Fitting a nanobody to a bacterial ArsC family transcriptional regulator

A protein surface that mixes positive and negative charges poses a chemical problem: a side chain that attracts one neighbour may repel the next, and any polar group buried by a binder must give up its water. The site considered here, on a bacterial ArsC family transcriptional regulator, is such a surface, built from helices, strands and loops. The binder is a nanobody of 112 residues. Every structure and every statement about binding below comes from computation, and nothing has been measured.

Target sequence: MNIQIIGTKKCKDTQKVERFFKDRSIKYHFADLKERGISVGELNKISSGRDPEDLINKNSVTFKKKNFIYMDYNPLEEILEHPDLLVTPIIRSGNRVIIGFDQKAIKSLIEE

Starting nanobody: EVQLVESGGGLVQAGGSLRLSCVASGITISSNSMAWYRQPPGNERDWVATIRGDKTYYADSVKGRFTVSRDNAKNTLYLQMNSLEPEDTATYYCWDDDNLIWGQGTLVTVSS

Folding the sequences together gives this model.
């Protein structure tokens, strides 16, 4: 089972997911969103079956700066250009995608 | 069956150079986000470099010394490692971000 965590080093929920796996000796690899952003392929798999708006971090500096609250925009295109718009952490394994520190979902993932 | 197979590891003296290869089979990697990771003895896997289209990204510890590239005709990912230091000693793994697939790893040992 190959587990990817997409997040940032300063994101508290990202740190919680990493600790959850480390405490259980579960191997994962961390993809630092700030260092390498996100690919179209990754984002397509993350957004599959989801409302793209749910992937937007509305507390991000970029979201506030662009005033998206008051206008239409394409969430996926904006995330590709400005990766800080992406909610973190995102946990991927196989076709499973978990957003945030959802302990029930994460526990279910590692028990499968 | 999809496989990533690394090669080109070995023993090299500090200051030396080495080129790693990762041959993909069962998939075409030309449009994928591809990465190199390394696992130093007794440590976790650390991100080294990512290539996505024409863009490349590097961990701070390897910037200016390592170059990631690919040859689409050979379906092969490369890591050129220059100015090697003993701290670069690790098993190096090829990784496909899009499909969440690891290679088997190739050992690089840098002697002082």
């Amino acid at each position: 089972m190959n587990i990817q965590i997409i997040g940032t080093k300063k994101c508290k929920d990202t740190q919680k997911v990493e600790r959850f796996f480390k405490d259980r000796s579960i191997k994962y690899h961390f993809a630092d969103l700030k260092e390498r952003g996100i690919s179209v392929g990754e984002l397509n798999k993350i957004s599959s079956g989801r409302d793209p708006e749910d992937l937007i971090n509305k507390n991000s500096v970029t979201f506030k700066k662009k005033n998206f609250i008051y206008m239409d925009y394409n969430p996926l295109e904006e995330i590709l250009e400005h990766p800080d718009l992406l909610v973190t952490p995102i946990i991927r394994s196989g076709n499973r995608v978990i957003i945030g520190f959802d302990q029930k979902a994460i526990k279910s993932l590692i028990e499968e | 069956e999809v496989q990533l197979v690394e090669s080109g590891g070995g023993l090299v003296q500090a200051g030396g150079s080495l080129r790693l290869s990762c041959v993909a089979s069962g998939i075409t990697i030309s449009s994928n986000s591809m990465a190199w990771y390394r696992q130093p003895p007794g440590n976790e896997r650390d991100w080294v470099a990512t290539i996505r289209g024409d863009k490349t990204y590097y961990a701070d510890s390897v910037k200016g010394r390592f170059t990631v590239s690919r040859d689409n005709a050979k379906n092969t990912l490369y890591l050129q490692m220059n100015s090697l230091e003993p701290e670069d000693t690790a098993t190096y793994y090829c990784w496909d971000d899009d499909n969440l697939i690891w290679g088997q790893g190739t050992l690089v040992t840098v002697s002082s």

Residues are numbered sequentially along each chain, without an antibody numbering scheme. All substitutions are in the nanobody, and each round starts from the current lead, the best design so far.

Round 1 changes Arg52 to Glu and Tyr57 to Lys in CDR2, and Leu100 to Ile in CDR3. Arg52 lies against the target's Ile38 and Ser39 and hydrogen bonds to the backbone of Arg36, close to that residue's positive charge. Tyr57 rests on the same arginine, while Leu100 touches the target's Gln4, Arg92 and Ser93 and makes a backbone hydrogen bond to Asn2. Predicted affinity rises sharply, and all three substitutions enter the lead. Glu52 now hydrogen bonds to the target's Val40 backbone, Lys57 to the Arg36 backbone, and Ile100 keeps the bond to Asn2. The nanobody's Ser33 also gains a bond to the target's Gly41 backbone. Relief of repulsion at position 52 may contribute, but this round cannot apportion the credit.

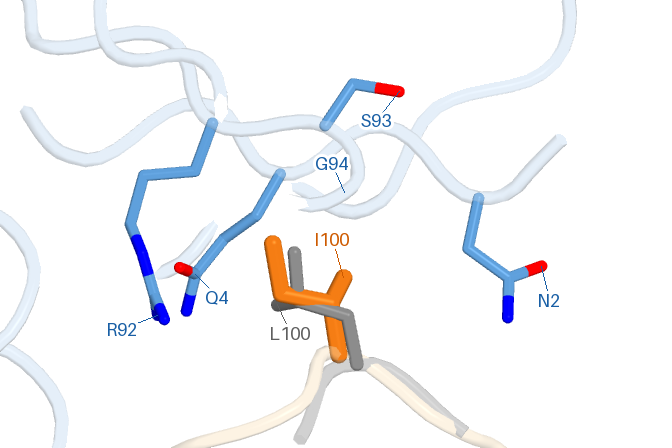
Leu100 to Ile near the target's Asn2, Gln4, Arg92 and Ser93, with the old side chain gray, the new one orange and target residues blue. In every panel, a dashed line is a polar contact in that particular model; the text goes by what most predictions agree on, which may be fewer bonds.

Round 2 changes Glu52 to Arg and, in CDR3, Asp97 to Asn and Asp98 to Ser. Glu52 contacts the target's Ser39 and Val40. Asp97 forms a salt bridge with the target's Arg36 and a hydrogen bond with Ser39, but lies close to the like charge of Glu42. Asp98 rests on the target's Gly41, and both aspartates bond through the backbone to Arg92. By the model, the variant is much less likely to bind, and no reliable complex emerges. Removing three acids while adding a base may be poorly suited to a site containing arginines.

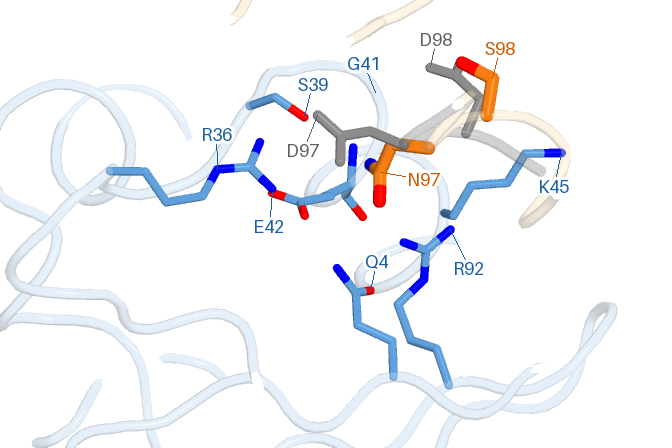
Asp97 to Asn and Asp98 to Ser, laid onto the earlier pose, near the target's Arg36, Gly41, Glu42 and Arg92.

Round 3 changes only Glu52, with its hydrogen bond to the target's Val40 backbone, to Val. The substitution is predicted to be deleterious. Valine still touches Val40 but has no polar side chain to bond with it, and the link from the nanobody's Ser33 to the target's Gly41 also disappears. Nonpolar contact alone seems a poor replacement.

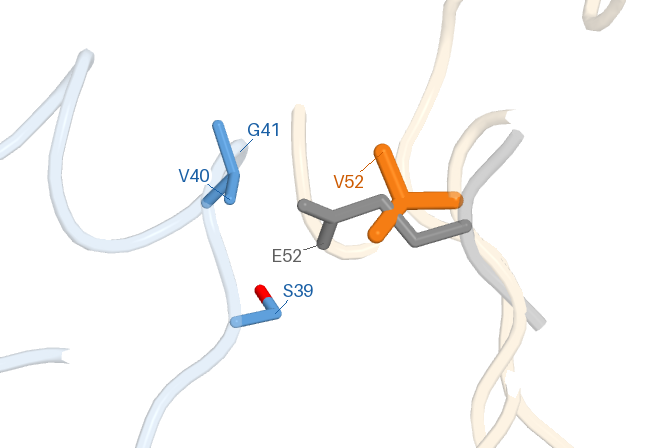
Glu52 to Val beside the target's Ser39, Val40 and Gly41.

In round 4, Glu52 to Phe puts an aromatic ring at the position facing the target's Ser39 and Val40. Predicted affinity falls steeply. The nanobody shifts, Phe52 lands on the target's Arg36, and hydrogen bonds from the nanobody's Ser33 and Tyr37 are lost. The ring probably fits the original arrangement badly, and new bonds from the nanobody's Asp97 do not compensate.

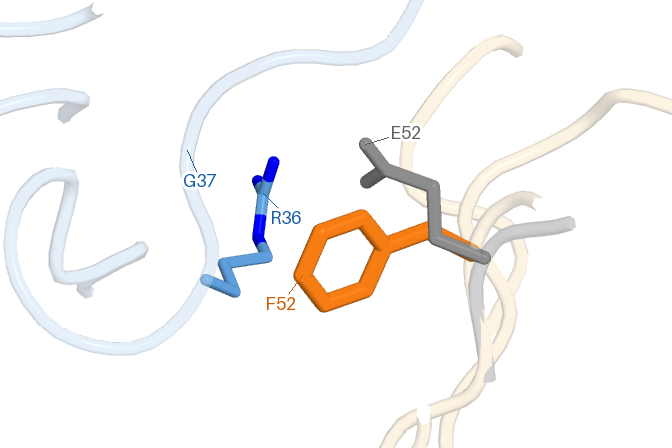
Glu52 to Phe near the target's Arg36 and Gly37, with the old binder laid onto the new pose.

Round 5 combines Glu52 to Lys, Lys57 to Tyr and Ile100 to Leu. The outgoing residues hydrogen bond to the target's Val40, Arg36 and Asn2, respectively. The combination is predicted to be severely damaging, leaving the binding orientation uncertain. It closely resembles the starting design, including a positive charge at position 52, which may again be unwelcome.

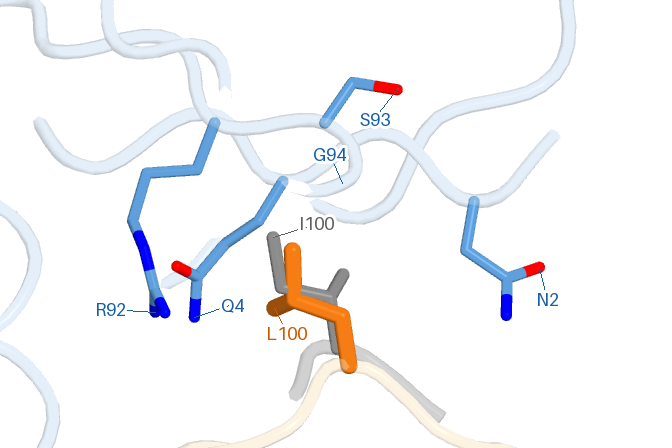
Ile100 to Leu among the target's Asn2, Gln4, Arg92 and Ser93.

Round 6 changes Ser30 to Gly in CDR1, Lys57 to Tyr and Asp97 to Glu. Ser30 has no steady contact, whereas the other two engage the target's Arg36. This variant is far less likely to bind, by the model, which cannot place it with confidence. Glutamate keeps the charge at position 97 but extends it, possibly aggravating repulsion from the target's Glu42, although the other substitutions could equally be responsible.

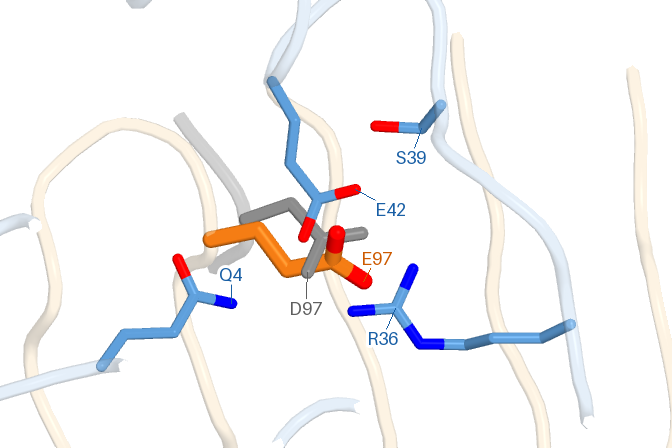
Asp97 to Glu near the target's Gln4, Arg36, Ser39 and Glu42.

Round 7 tests Glu52 to Leu, again replacing the partner of the target's Val40 backbone. Predicted affinity falls. Leucine touches only the target's Ser39, and the nanobody's Ser33 and Tyr37 lose their bonds to the target's Gly41 and Arg36. Since leucine is close to glutamate in size, the missing carboxylate is the likelier cause.

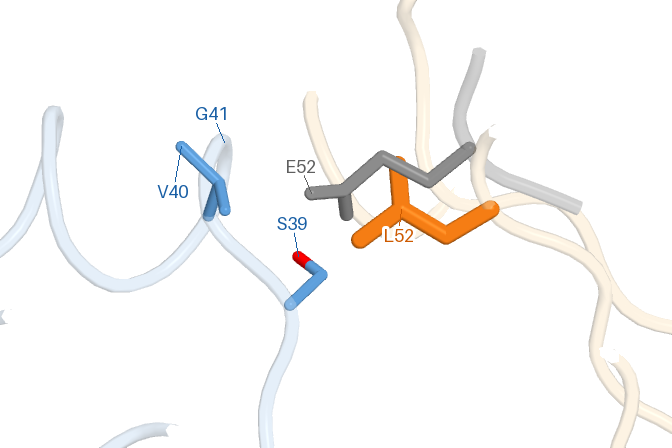
Glu52 to Leu beside the target's Ser39, Val40 and Gly41.

Round 8 makes Ser33 to Phe, Thr50 to Val and Glu52 to Asp. Ser33 and Glu52 bond to the target backbone at Gly41 and Val40, while Thr50 only grazes Arg36. The set is predicted to be strongly deleterious, and no dependable structure of the complex results. Phenylalanine lacks serine's hydroxyl and the shorter aspartate may not reach Val40, so both bonds could be forfeited together.

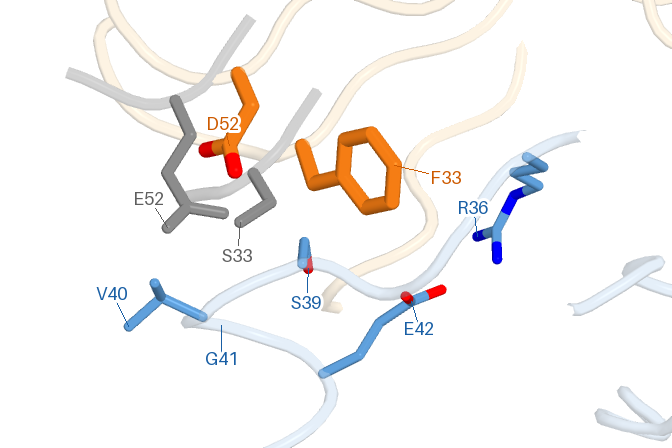
Ser33 to Phe and Glu52 to Asp near the target's Ser39, Val40 and Gly41.

Round 9 changes Thr28 to Asp in CDR1, Lys57 to Tyr and Ile100 to Leu. Thr28 makes no lasting contact, Lys57 bonds to the target's Arg36 backbone, and Ile100 lies on Asn2, Arg92 and Ser93. Predicted affinity drops sharply, with no trustworthy orientation, even though Glu52 is retained. Every return to Tyr57 has gone this way, which casts suspicion on it, but always alongside other substitutions.

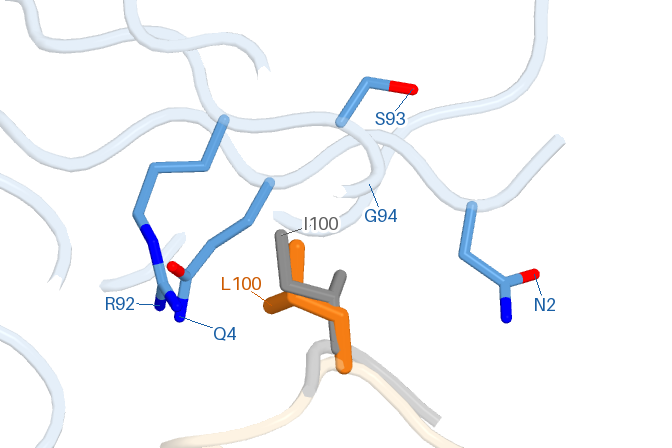
Ile100 to Leu beside the target's Asn2, Arg92, Ser93 and Gly94.

Round 10 changes Asp98, which sits against the target's Gly41 and bonds through the backbone to Arg92, to Trp. This single substitution is predicted to be highly damaging, and the model finds no convincing complex. The indole may be too large for the space, or the lost charge may matter near the target's Lys45 and Arg92.

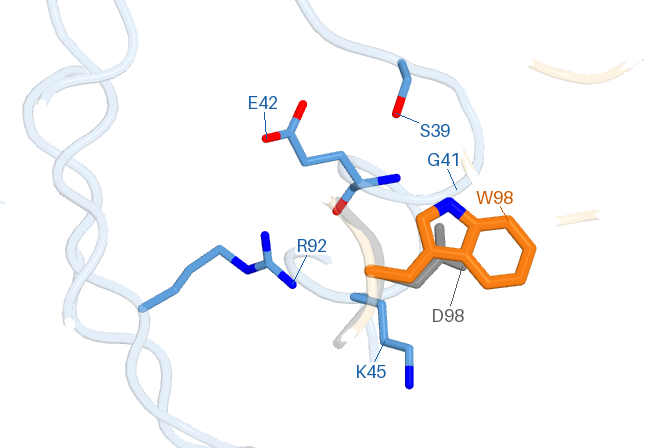
Asp98 to Trp near the target's Gly41, Glu42, Lys45 and Arg92.

Round 11 introduces Ser33 to Arg, Asp97 to Ile and Asp98 to Tyr. Ser33 and Asp98 both meet the target's Gly41, and Asp97 pairs with Arg36. The model makes binding much less likely and leaves the placement unresolved. Two bulky residues beside Gly41 could crowd the interface, so little can be concluded about Ile97 itself.

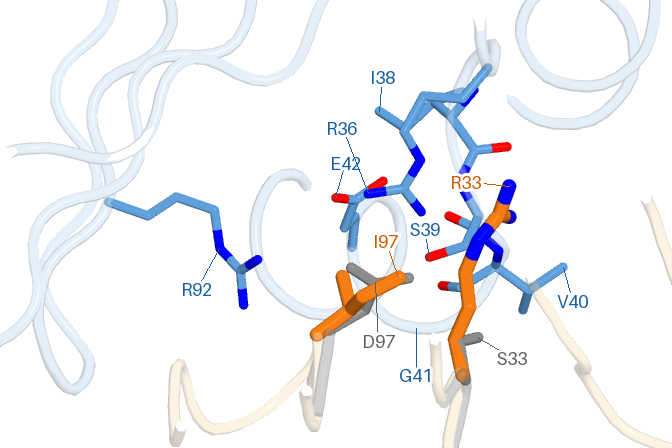
Asp97 to Ile and Ser33 to Arg, laid onto the earlier pose, near the target's Arg36, Ser39, Gly41 and Glu42.

Round 12 changes Ser33 to Thr, Lys57 to Glu and Asp97 to Glu, replacing one partner of the target's Gly41 and two of its Arg36. Predicted affinity falls a long way, again without a credible complex. Two substitutions are conservative and one reverses a charge, and there are no dependable contacts to distinguish their effects.

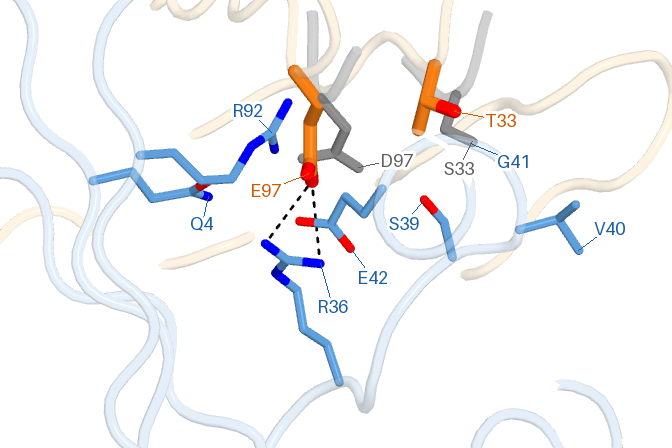
Asp97 to Glu and Ser33 to Thr near the target's Arg36, Ser39, Gly41 and Glu42.

Round 13 changes Asp97 to Leu. The aspartate has a salt bridge to the target's Arg36, a hydrogen bond to Ser39 and a like-charged neighbour in Glu42. The substitution is predicted to be strongly advantageous and joins the lead. Leucine packs against both Arg36 and Glu42 and preserves the backbone bond to Arg92. Charged side chains have nonpolar stems, and covering these while removing repulsion and the cost of dehydrating an acid apparently outweighs the lost polar contacts. Asn and Ile also removed this charge, but their accompanying substitutions may have masked any benefit.

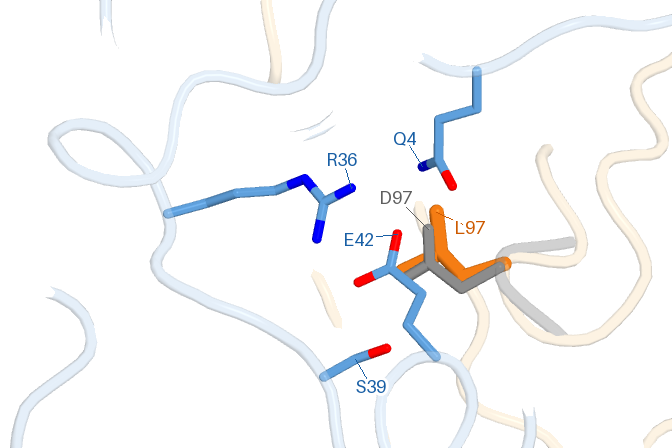
Asp97 to Leu near the target's Gln4, Arg36, Ser39 and Glu42.

Round 14 changes Asp54 to Gly in CDR2, with Trp95 to Thr and Asn99 to Asp in CDR3. Asp54 has no regular partner, Trp95 rests on the target's His29, and Asn99 brushes Lys45 and Arg92. Predicted affinity rises, and all three are carried forward. Asp99 forms a salt bridge with the target's Lys45, Gly54 and Thr95 make no steady contact, and the nanobody's Trp102 moves from the target's Asn2 to His29. The salt bridge is a plausible source of the gain, though it is not isolated.

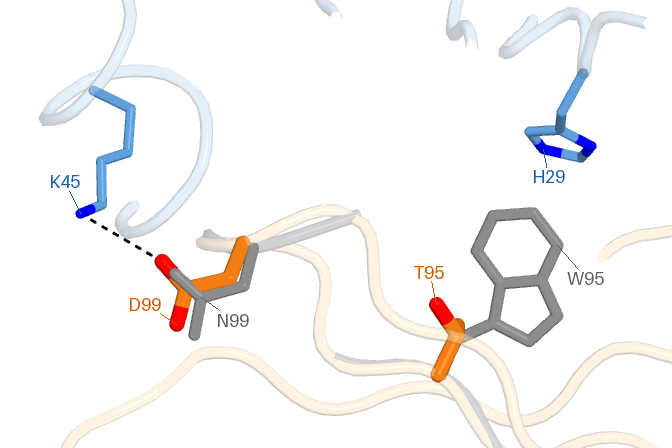
Asn99 to Asp and Trp95 to Thr, with the target's Lys45 and His29.

Round 15 applies Glu52 to Leu to the current lead, in which the glutamate still bonds to the target's Val40 backbone. The variant is less likely to bind, by the model. Leucine merely touches Val40, and the nanobody's Ser33 trades the target's Gly41 for Ser39. The value of the carboxylate thus appears to persist after changes to CDR3.

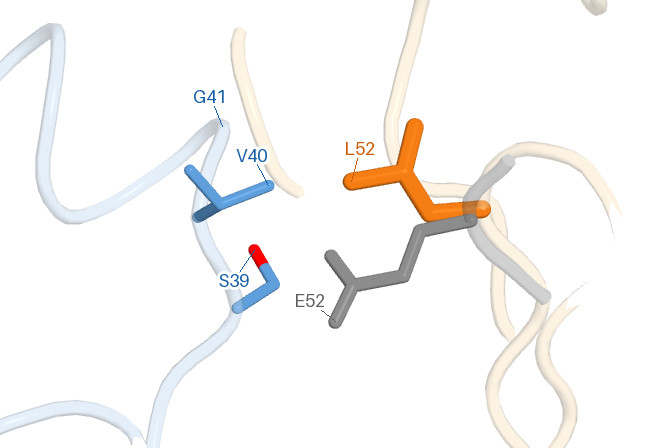
Glu52 to Leu next to the target's Ser39, Val40 and Gly41.

Round 16 changes Lys57 to Arg, Asp98 to Gly and Ile100 to Tyr. Lys57 now only skims the target's Arg36 and Ile38, Asp98 rests on Gly41, and Ile100 contacts Asn2, Gln4 and Arg92. Together the substitutions are predicted to be very deleterious. Arg57 bonds to the target's Arg36 backbone, but Gly98 loses the Gly41 contact, and Tyr100 loses both the backbone bond to Asn2 and the packing on Arg92. A less securely seated CDR3 is a likely explanation.

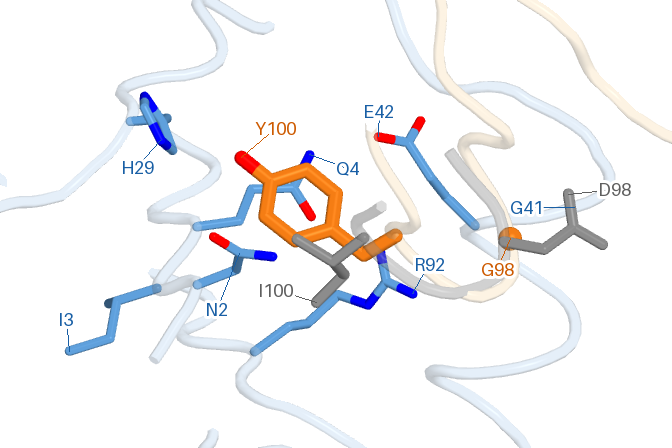
Ile100 to Tyr and Asp98 to Gly near the target's Asn2, Gln4, Gly41 and Arg92.

Round 17 combines Glu52 to Tyr, Asp99 to Asn and Ile100 to Leu, whose outgoing residues engage the target's Val40, Lys45 and Asn2, respectively. Predicted affinity falls. Tyr52 touches Val40 without a hydrogen bond and Asn99 gives up the salt bridge, while Leu100 retains the backbone bond to Asn2. The two lost polar interactions probably account for the decline, in unknown proportions.

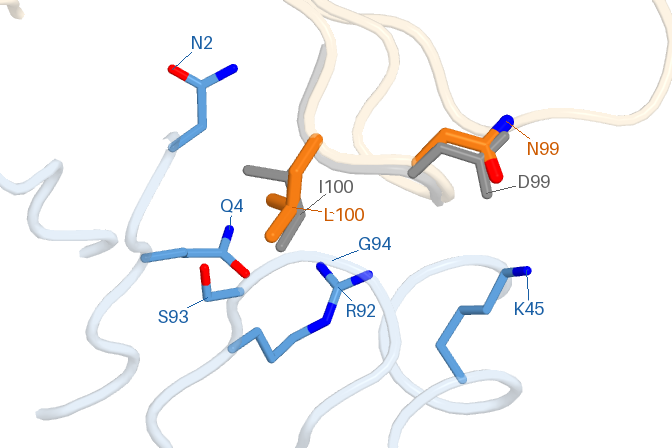
Ile100 to Leu and Asp99 to Asn near the target's Asn2, Gln4, Lys45 and Arg92.

The best design is therefore the lead from round 14, carrying Glu52, Gly54, Lys57, Thr95, Leu97, Asp99 and Ile100. Its interface is modelled with confidence, and it is predicted to be far more likely to bind than the starting nanobody.

Final nanobody: EVQLVESGGGLVQAGGSLRLSCVASGITISSNSMAWYRQPPGNERDWVATIEGGKTKYADSVKGRFTVSRDNAKNTLYLQMNSLEPEDTATYYCTDLDDIIWGQGTLVTVSS

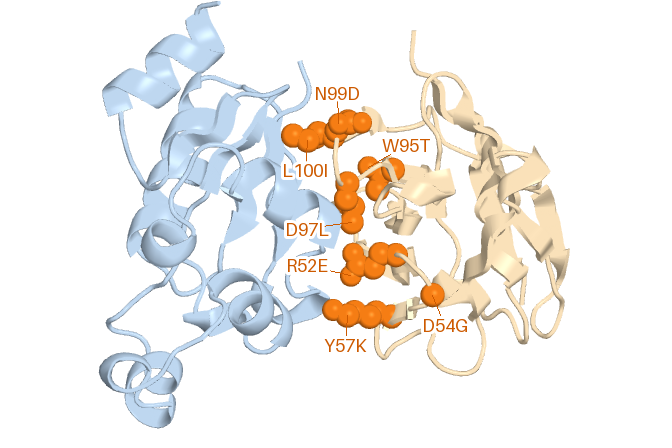
The final complex, with the target pale blue, the nanobody pale orange and side chains that differ from the start as orange spheres.

For this target, the predictions most clearly favor two nanobody residues: Glu52, to hydrogen bond with the target's Val40 backbone, and Leu97, to pack against its Arg36 and Glu42. With less direct evidence, they favor a small hydroxyl at 33 and aspartate at 98 beside the target's Gly41, an acid at 99 for its Lys45, lysine at 57, and an aliphatic residue at 100 that preserves the backbone bond to its Asn2. The framework aromatics Tyr37, Trp47 and Trp102, never varied, complete the interface over the target's His29, Glu35 and Arg36. The predictions disfavor nonpolar or aromatic residues at 52, an acid at 97 and tryptophan at 98. Positive charge at 52, bulk at 33 and tyrosine at 57 or 100 also look unfavorable, though these were tested only in combination.